Designing a minibinder against prostaglandin E synthase 3

The target, prostaglandin E synthase 3: MQPASAKWYDRRDYVFIEFCVEDSKDVNVNFEKLTFSCLRGSDNFKHLNEIDLFHCIDSNDCKHKRTDRSIFCCLRKGESGQSWPRLTKERAKLNWLSVDFNNWKDWEDDSDEDMSNFDHFSEDSQNSDDEKMPDLE

The 72-residue starting binder: DWERRMLLRMLRPVRMLIYEVADKLSESQRRAVISRERKFRRRVRYASSSKYAYYRSRIMAFYYALKDVLEQ

A model of the two together, with the target as the first chain:
């Protein structure tokens, strides 16, 4: 079994992780010790990810949502406003893990909308805001 | 203002890292990191001093996220 590809970003109050598995089955997420497992829908290949998180979370206030494209996890930060420079405690090269730069944002604009994004999974509004403002770099 | 200038100078290595990791990013990711760095510069330029610690922490987080891409 192999780890699933994942991308992540943090916000003021939350850490978001997307496990990129299509048509997943038997999804299990353990927020006490962050583990993710599932079966890939096409061939029942088993994925397992074990993640030792950089900072503490409130495991009782975390949730996940499965879609046909992925499994999206919302982790409540143990300390609001604590910036996460990486997802994992150890500085390891993890080929399956990357930062979701399309959703990595300045917290000044996003504090009230974090859970709304989780509930709706709107991709267009996130990209459109950045593209409308500047002409050139 | 000295602190504002230091924050803007911290964005120089961020711009260099964006160039260095560009071939490891998708086209949409490249647009996102370029746009984010420009947005940081604009916001730092006009930010009140009460926001400097916040921008320092986020710029540092952004820098290390890019550096991790380079080191993969």
């Amino acid at each position: 079994m192999q780890p699933a590809s994942a991308k992540w970003y943090d916000r003021r109050d939350y850490v978001f992780i997307e496990f990129c598995v299509e048509d997943s089955k038997d999804v299990n997420v353990n927020f006490e010790k962050l583990t993710f497992s599932c079966l890939r829908g096409s061939d029942n290949f088993k994925h397992l990810n074990e993640i030792d998180l950089f900072h503490c979370i409130d495991s009782n206030d975390c949730k996940h949502k499965r879609t046909d494209r992925s499994i999206f996890c919302c982790l409540r930060k143990g300390e609001s406003g604590q910036s996460w420079p990486r997802l994992t405690k150890e500085r390891a090269k993890l080929n399956w893990l990357s930062v979701d730069f399309n959703n990595w944002k300045d917290w000044e604009d996003d504090s009230d909308e974090d859970m709304s994004n989780f509930d709706h999974f709107s991709e267009d509004s996130q990209n459109s805001d950045d593209e409308k403002m500047p002409d050139l770099e | 203002d000295w602190e504002r200038r230091m924050l803007l100078r911290m964005l120089r290595p961020v711009r260099m890292l964006i160039y260095e990791v560009a071939d490891k990013l998708s086209e949409s990711q490249r647009r996102a990191v370029i746009s984010r760095e420009r947005k940081f510069r604009r916001r730092v330029r006009y930010a009140s001093s009460s926001k400097y610690a916040y921008y320092r922490s986020r710029i540092m987080a952004f820098y290390y996220a890019l550096k991790d891409v380079l080191e993969q």

The site consisted largely of target loops, with hydrophobic side chains such as Val99, Phe101 and Trp104 alongside the acidic Asp106, Glu108 and Asp109. The binder met this surface mainly with its second and third helices. All structures and changes in binding here were computed, not measured. In each trial, a script altered the current lead, meaning the best design up to that point.

Trial 1. After binder Ala32 to Leu, on helix 2, the predicted interface was less stable. Alanine only grazed target Phe101 and Asn102, and the larger leucine did no more. The binder shifted and its Ser28 lost a hydrogen bond to target Asn102, which new polar contacts elsewhere apparently failed to offset.

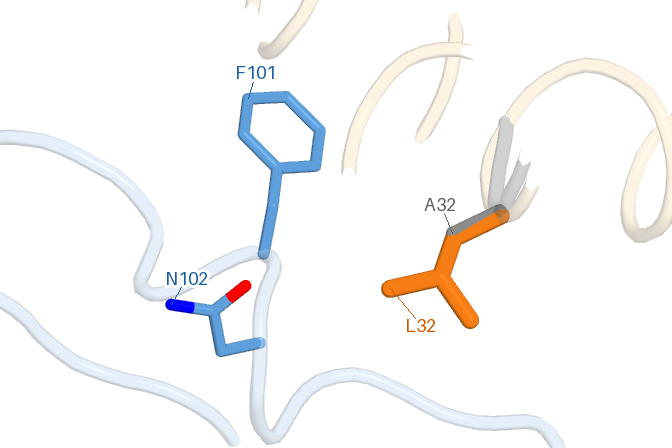
Ala32 to Leu near target Phe101 and Asn102, with the old side chain gray, the new one orange and target residues blue. Here and below, any dashes link polar atoms that lie close in one sampled model; the text follows the consensus of the predictions, so the two can differ.

Trial 2. Binder Arg36 to Leu and Arg58 to Gln together brought a predicted loss in complex formation. On helix 2, Leu36 still lay against target Trp104 and Lys105 but gave up a backbone hydrogen bond. On helix 3, Gln58 touched only target Trp107, losing arginine's salt bridge to Asp10, hydrogen bond to Ser83 and packing against Trp104. This trial alone could not divide the blame.

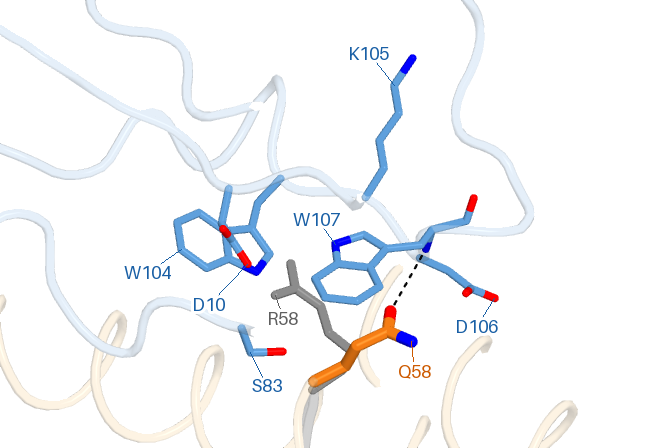
Arg58 to Gln with target Asp10, Ser83, Trp104 and Trp107.

Trial 3. With binder Gln29 to Leu and Asp68 to Glu, predicted affinity was far lower than the current lead's. Gln29, on helix 2, had only brushed target Asn102, and Asp68, on helix 3, had no consistent partner. The variant could not be placed reliably, and those sparse contacts did not explain why.

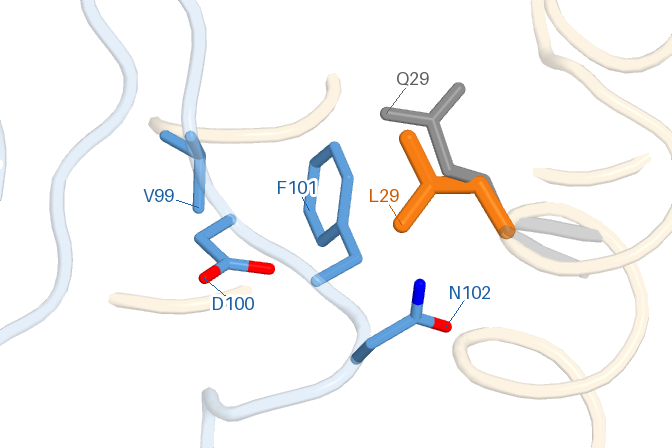
Gln29 to Leu, overlaid on the earlier pose near target Val99, Phe101 and Asn102.

Trial 4. The binder was changed by Ala65 to Asn, on helix 3, and predicted binding improved. Asparagine kept alanine's contacts with target Val99 and Phe101 and added a hydrogen bond to the backbone of Pro85. A short amide probably suited a spot where loop backbone lay beside hydrophobic side chains. This variant became the current lead.

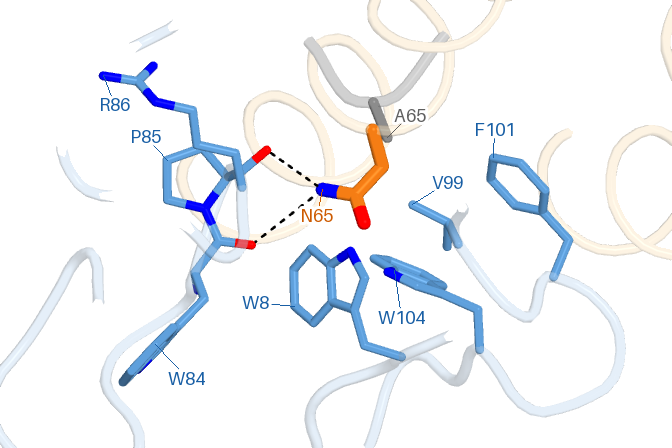
Ala65 to Asn among target Trp8, Trp84, Pro85, Val99 and Phe101.

Trial 5. After binder Ala32 to Leu and Lys51 to Met, the modelled interface was far less stable, with no dependable pose. Lys51, on helix 3, had formed a salt bridge with target Glu108 that neutral methionine could not make. Leu32 had already fared poorly alone, however, so either change could have contributed.

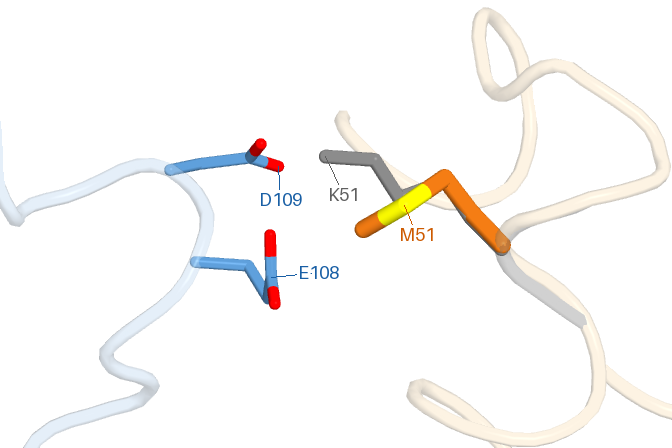
Lys51 to Met, overlaid on the earlier pose near target Glu108 and Asp109.

Trial 6. Binder Asp68 to Trp produced a computed gain in complex formation. Aspartate's salt bridge to target Lys93 gave way to packing against the strand residues Leu97 and Ser98, where a broad indole ring could presumably bury more surface. As the binder shifted, its Gln72 also hydrogen-bonded to the backbone of target Leu94. Trp68 joined Asn65 in the current lead.

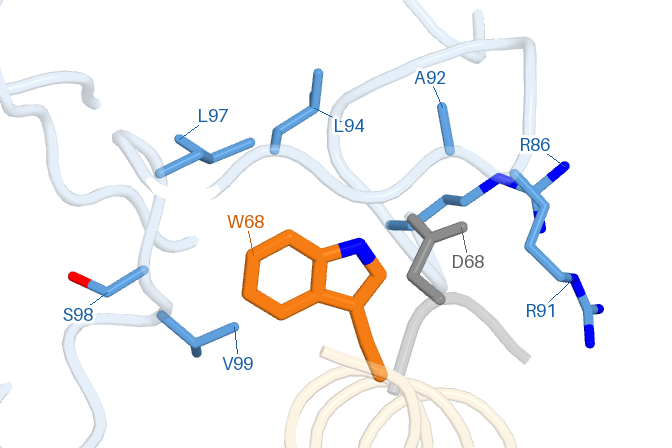
Asp68 to Trp with target Arg86, Leu94, Leu97 and Ser98.

Trial 7. The binder's expected affinity with Arg36 to Asn was far lower. In the current lead, arginine lay along target Trp104 and Lys105 and formed salt bridges with Asp106 and Asp109. Short, polar asparagine was probably unable to supply either kind of contact, though no trustworthy complex emerged to confirm this.

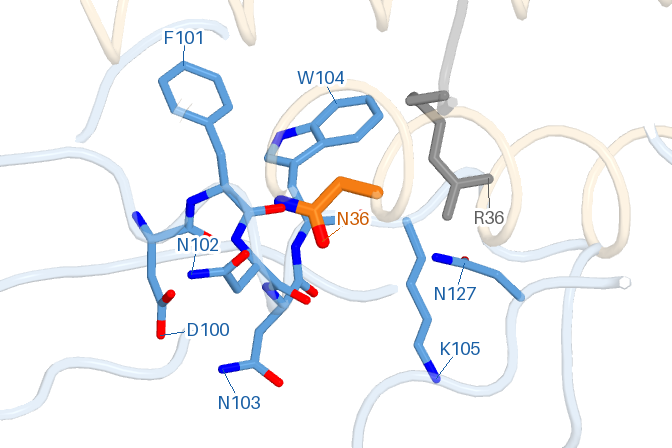
Arg36 to Asn, overlaid on the earlier pose near target Phe101, Trp104 and Lys105.

Trial 8. Changing binder Gln29 to Phe greatly impaired predicted binding. Glutamine had made only glancing contact with target Val99, Phe101 and Asn102, and the variant's placement was uncertain. A rigid ring may have crowded this edge of the site, but the contacts offered no firm explanation.

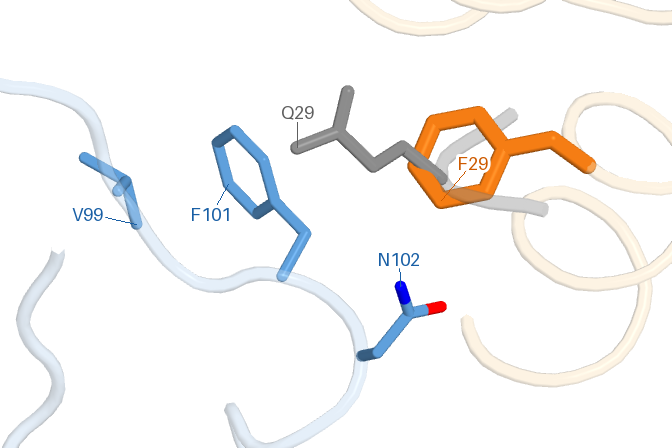
Gln29 to Phe, overlaid on the earlier pose near target Val99, Phe101 and Asn102.

Trial 9. After binder Lys39 to Arg, on helix 2, the predicted interface was about as stable as before. Arginine formed a salt bridge with target Asp109, which lysine had scarcely reached. Surface charge pairs compete with water, perhaps explaining why this one added so little. Lys39 stayed.

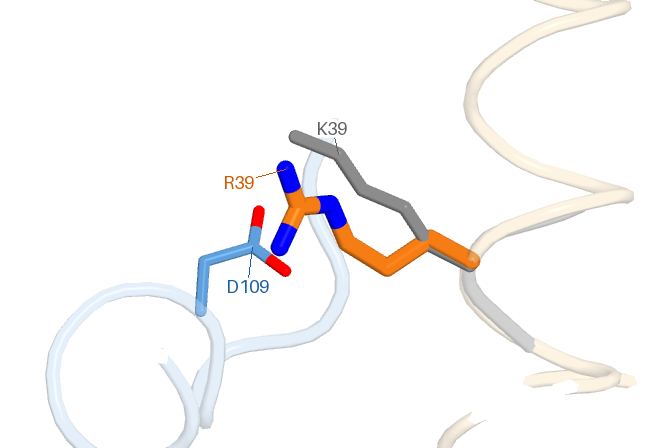
Lys39 to Arg beside target Asp109.

Trial 10. Binder Arg36 to Leu, now alone, made essentially no difference to predicted complex formation. Leucine lost the salt bridges to target Asp106 and Asp109 but preserved the packing against Trp104 and Lys105. Set beside the asparagine result, this suggested that nonpolar contact mattered more here than charge. It also pointed to Gln58 as the likelier problem in trial 2, although that trial used an earlier lead. The change was not kept.

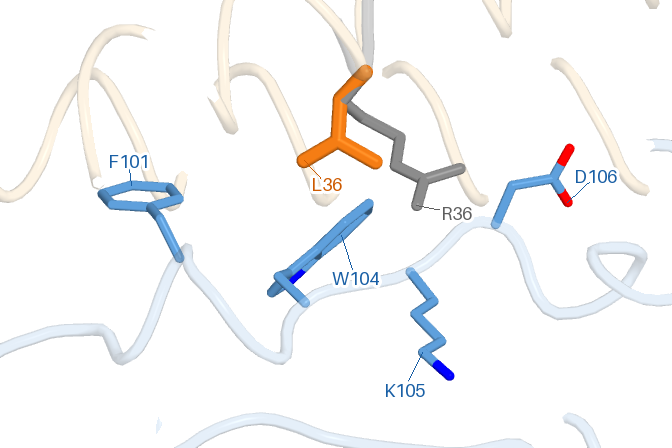
Arg36 to Leu with target Phe101, Trp104, Lys105 and Asp106.

Trial 11. With binder Tyr64 to Ile, on helix 3, computed affinity was far lower. Both side chains rested on target Pro85, but the pose moved. Binder Asn65 lost its hydrogen bonds to the backbone of target Trp84 and Pro85, and binder Trp68 came off target Leu97. The tyrosine ring may therefore have helped position its neighbours.

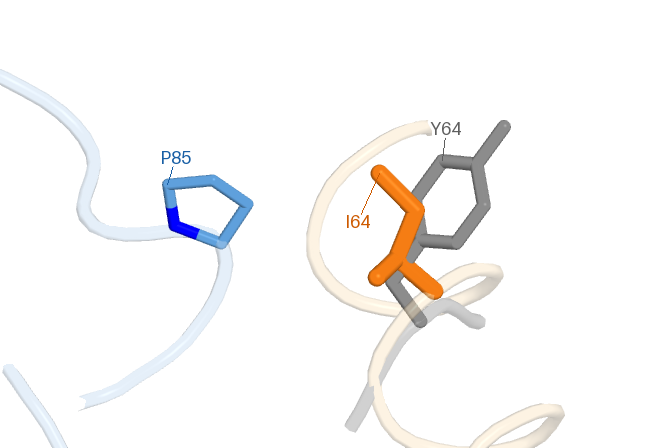
Tyr64 to Ile beside target Pro85.

Trial 12. The binder was changed by Ser28 to Leu, on helix 2, and a large impairment in predicted binding followed. Serine had hydrogen-bonded to target Asn102, whereas leucine is bulkier and has no hydroxyl. Either difference could have mattered, and the modelled complex was too uncertain to distinguish them.

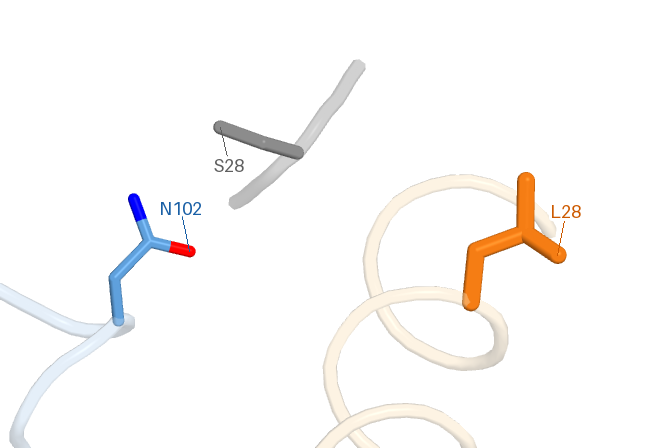
Ser28 to Leu, overlaid on the earlier pose near target Asn102.

Trial 13. After binder Ser28 to Thr and Gln29 to Lys, the predicted interface was far less stable, again without a reliable arrangement. Threonine retained a hydroxyl that could in principle bond to target Asn102 but added a branch, while lysine put a charge near Val99 and Phe101. Their separate effects remained unknown.

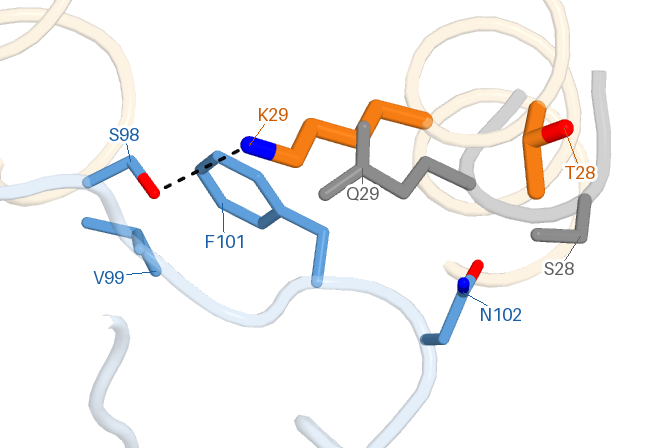
Ser28 to Thr and Gln29 to Lys with target Ser98, Val99, Phe101 and Asn102.

Trial 14. Binder Arg58 to Met and Phe62 to Arg, both on helix 3, caused a large predicted loss in complex formation. Met58 touched target Asp106 and Trp107 but lacked arginine's polar links to Asp10, Ser83 and the Lys105 backbone. Binder Arg62 still reached target Trp104 but lost Phe101. The pair removed a well-partnered charge and introduced one among aromatic rings, and both moves may have hurt.

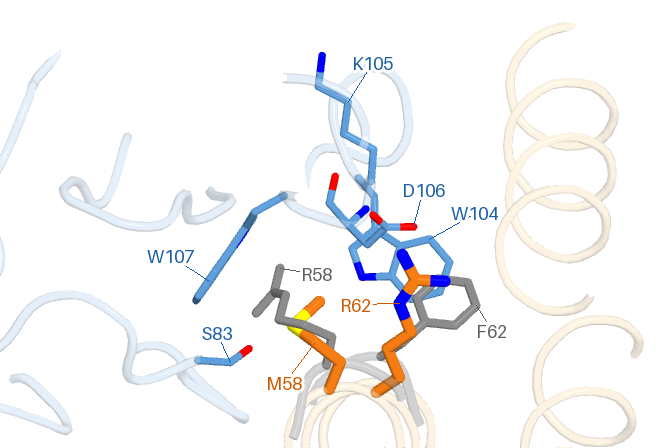
Arg58 to Met and Phe62 to Arg with target Ser83, Trp104, Asp106 and Trp107.

Trial 15. With binder Leu66 to Phe, on helix 3, modelled affinity was lower than the current lead's. The ring reached target Trp104 as well as Phe101, and the shifted binder gained other hydrophobic contacts. However, binder Ser28, Arg36 and Phe40 lost their respective links to target Asn102, Asp109 and Trp104. The extra bulk seemingly disturbed more than it supplied.

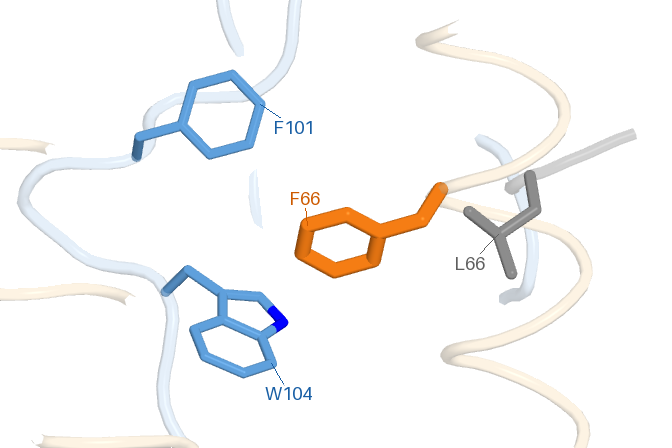
Leu66 to Phe beside target Phe101 and Trp104.

Trial 16. The binder was changed by Leu8 to Glu and Arg36 to Met, and predicted binding was enhanced. Position 8, on helix 1, had no lasting target contact in either form. Met36 gave up arginine's salt bridges but lay against target Trp104, Lys105 and Asp106, plausibly a good fit for a flexible nonpolar chain. Neither change was tested alone, so neither could claim the credit. Both were kept.

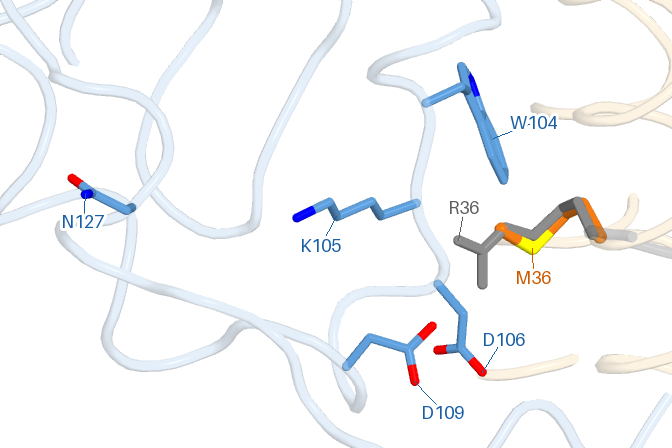
Arg36 to Met with target Trp104, Lys105, Asp106 and Asp109.

The best design overall came from trial 16 and carried Leu8 to Glu, Arg36 to Met, Ala65 to Asn and Asp68 to Trp. Its predicted binding was far better than the starting binder's, and its interface was modelled with confidence.

The final binder: DWERRMLERMLRPVRMLIYEVADKLSESQRRAVISMERKFRRRVRYASSSKYAYYRSRIMAFYYNLKWVLEQ

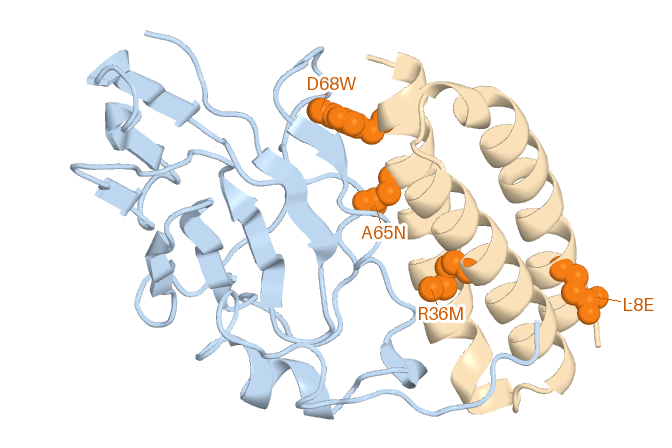
The final complex, with the target pale blue, the binder pale orange and side chains that differ from the start as orange spheres.

The predictions favor a binder that covers target Phe101 and Trp104 with nonpolar side chains, here Leu25, Val33, Leu66 and Val69 for the first and Phe40 and Phe62 for the second. At binder position 36 they favor enough hydrocarbon to lie along target Trp104 and Lys105, with charge optional. On helix 3, they favor tyrosine at 64 against target Pro85, a small amide at 65 to bond with that loop's backbone, and a large aromatic at 68 against target Leu97.

Around this core, the favored design keeps its polar partners: binder Ser28 with target Asn102, binder Arg58 with target Asp10 and Ser83, and binder Lys39, Arg43, Lys51 and Tyr54 with the target's acidic stretch. The predictions discourage extra bulk at binder positions 28, 29, 32 and 66, a short polar residue at 36 and isoleucine at 64. Replacing Lys51, Arg58 or Phe62 also looks risky, though that evidence comes only from paired changes.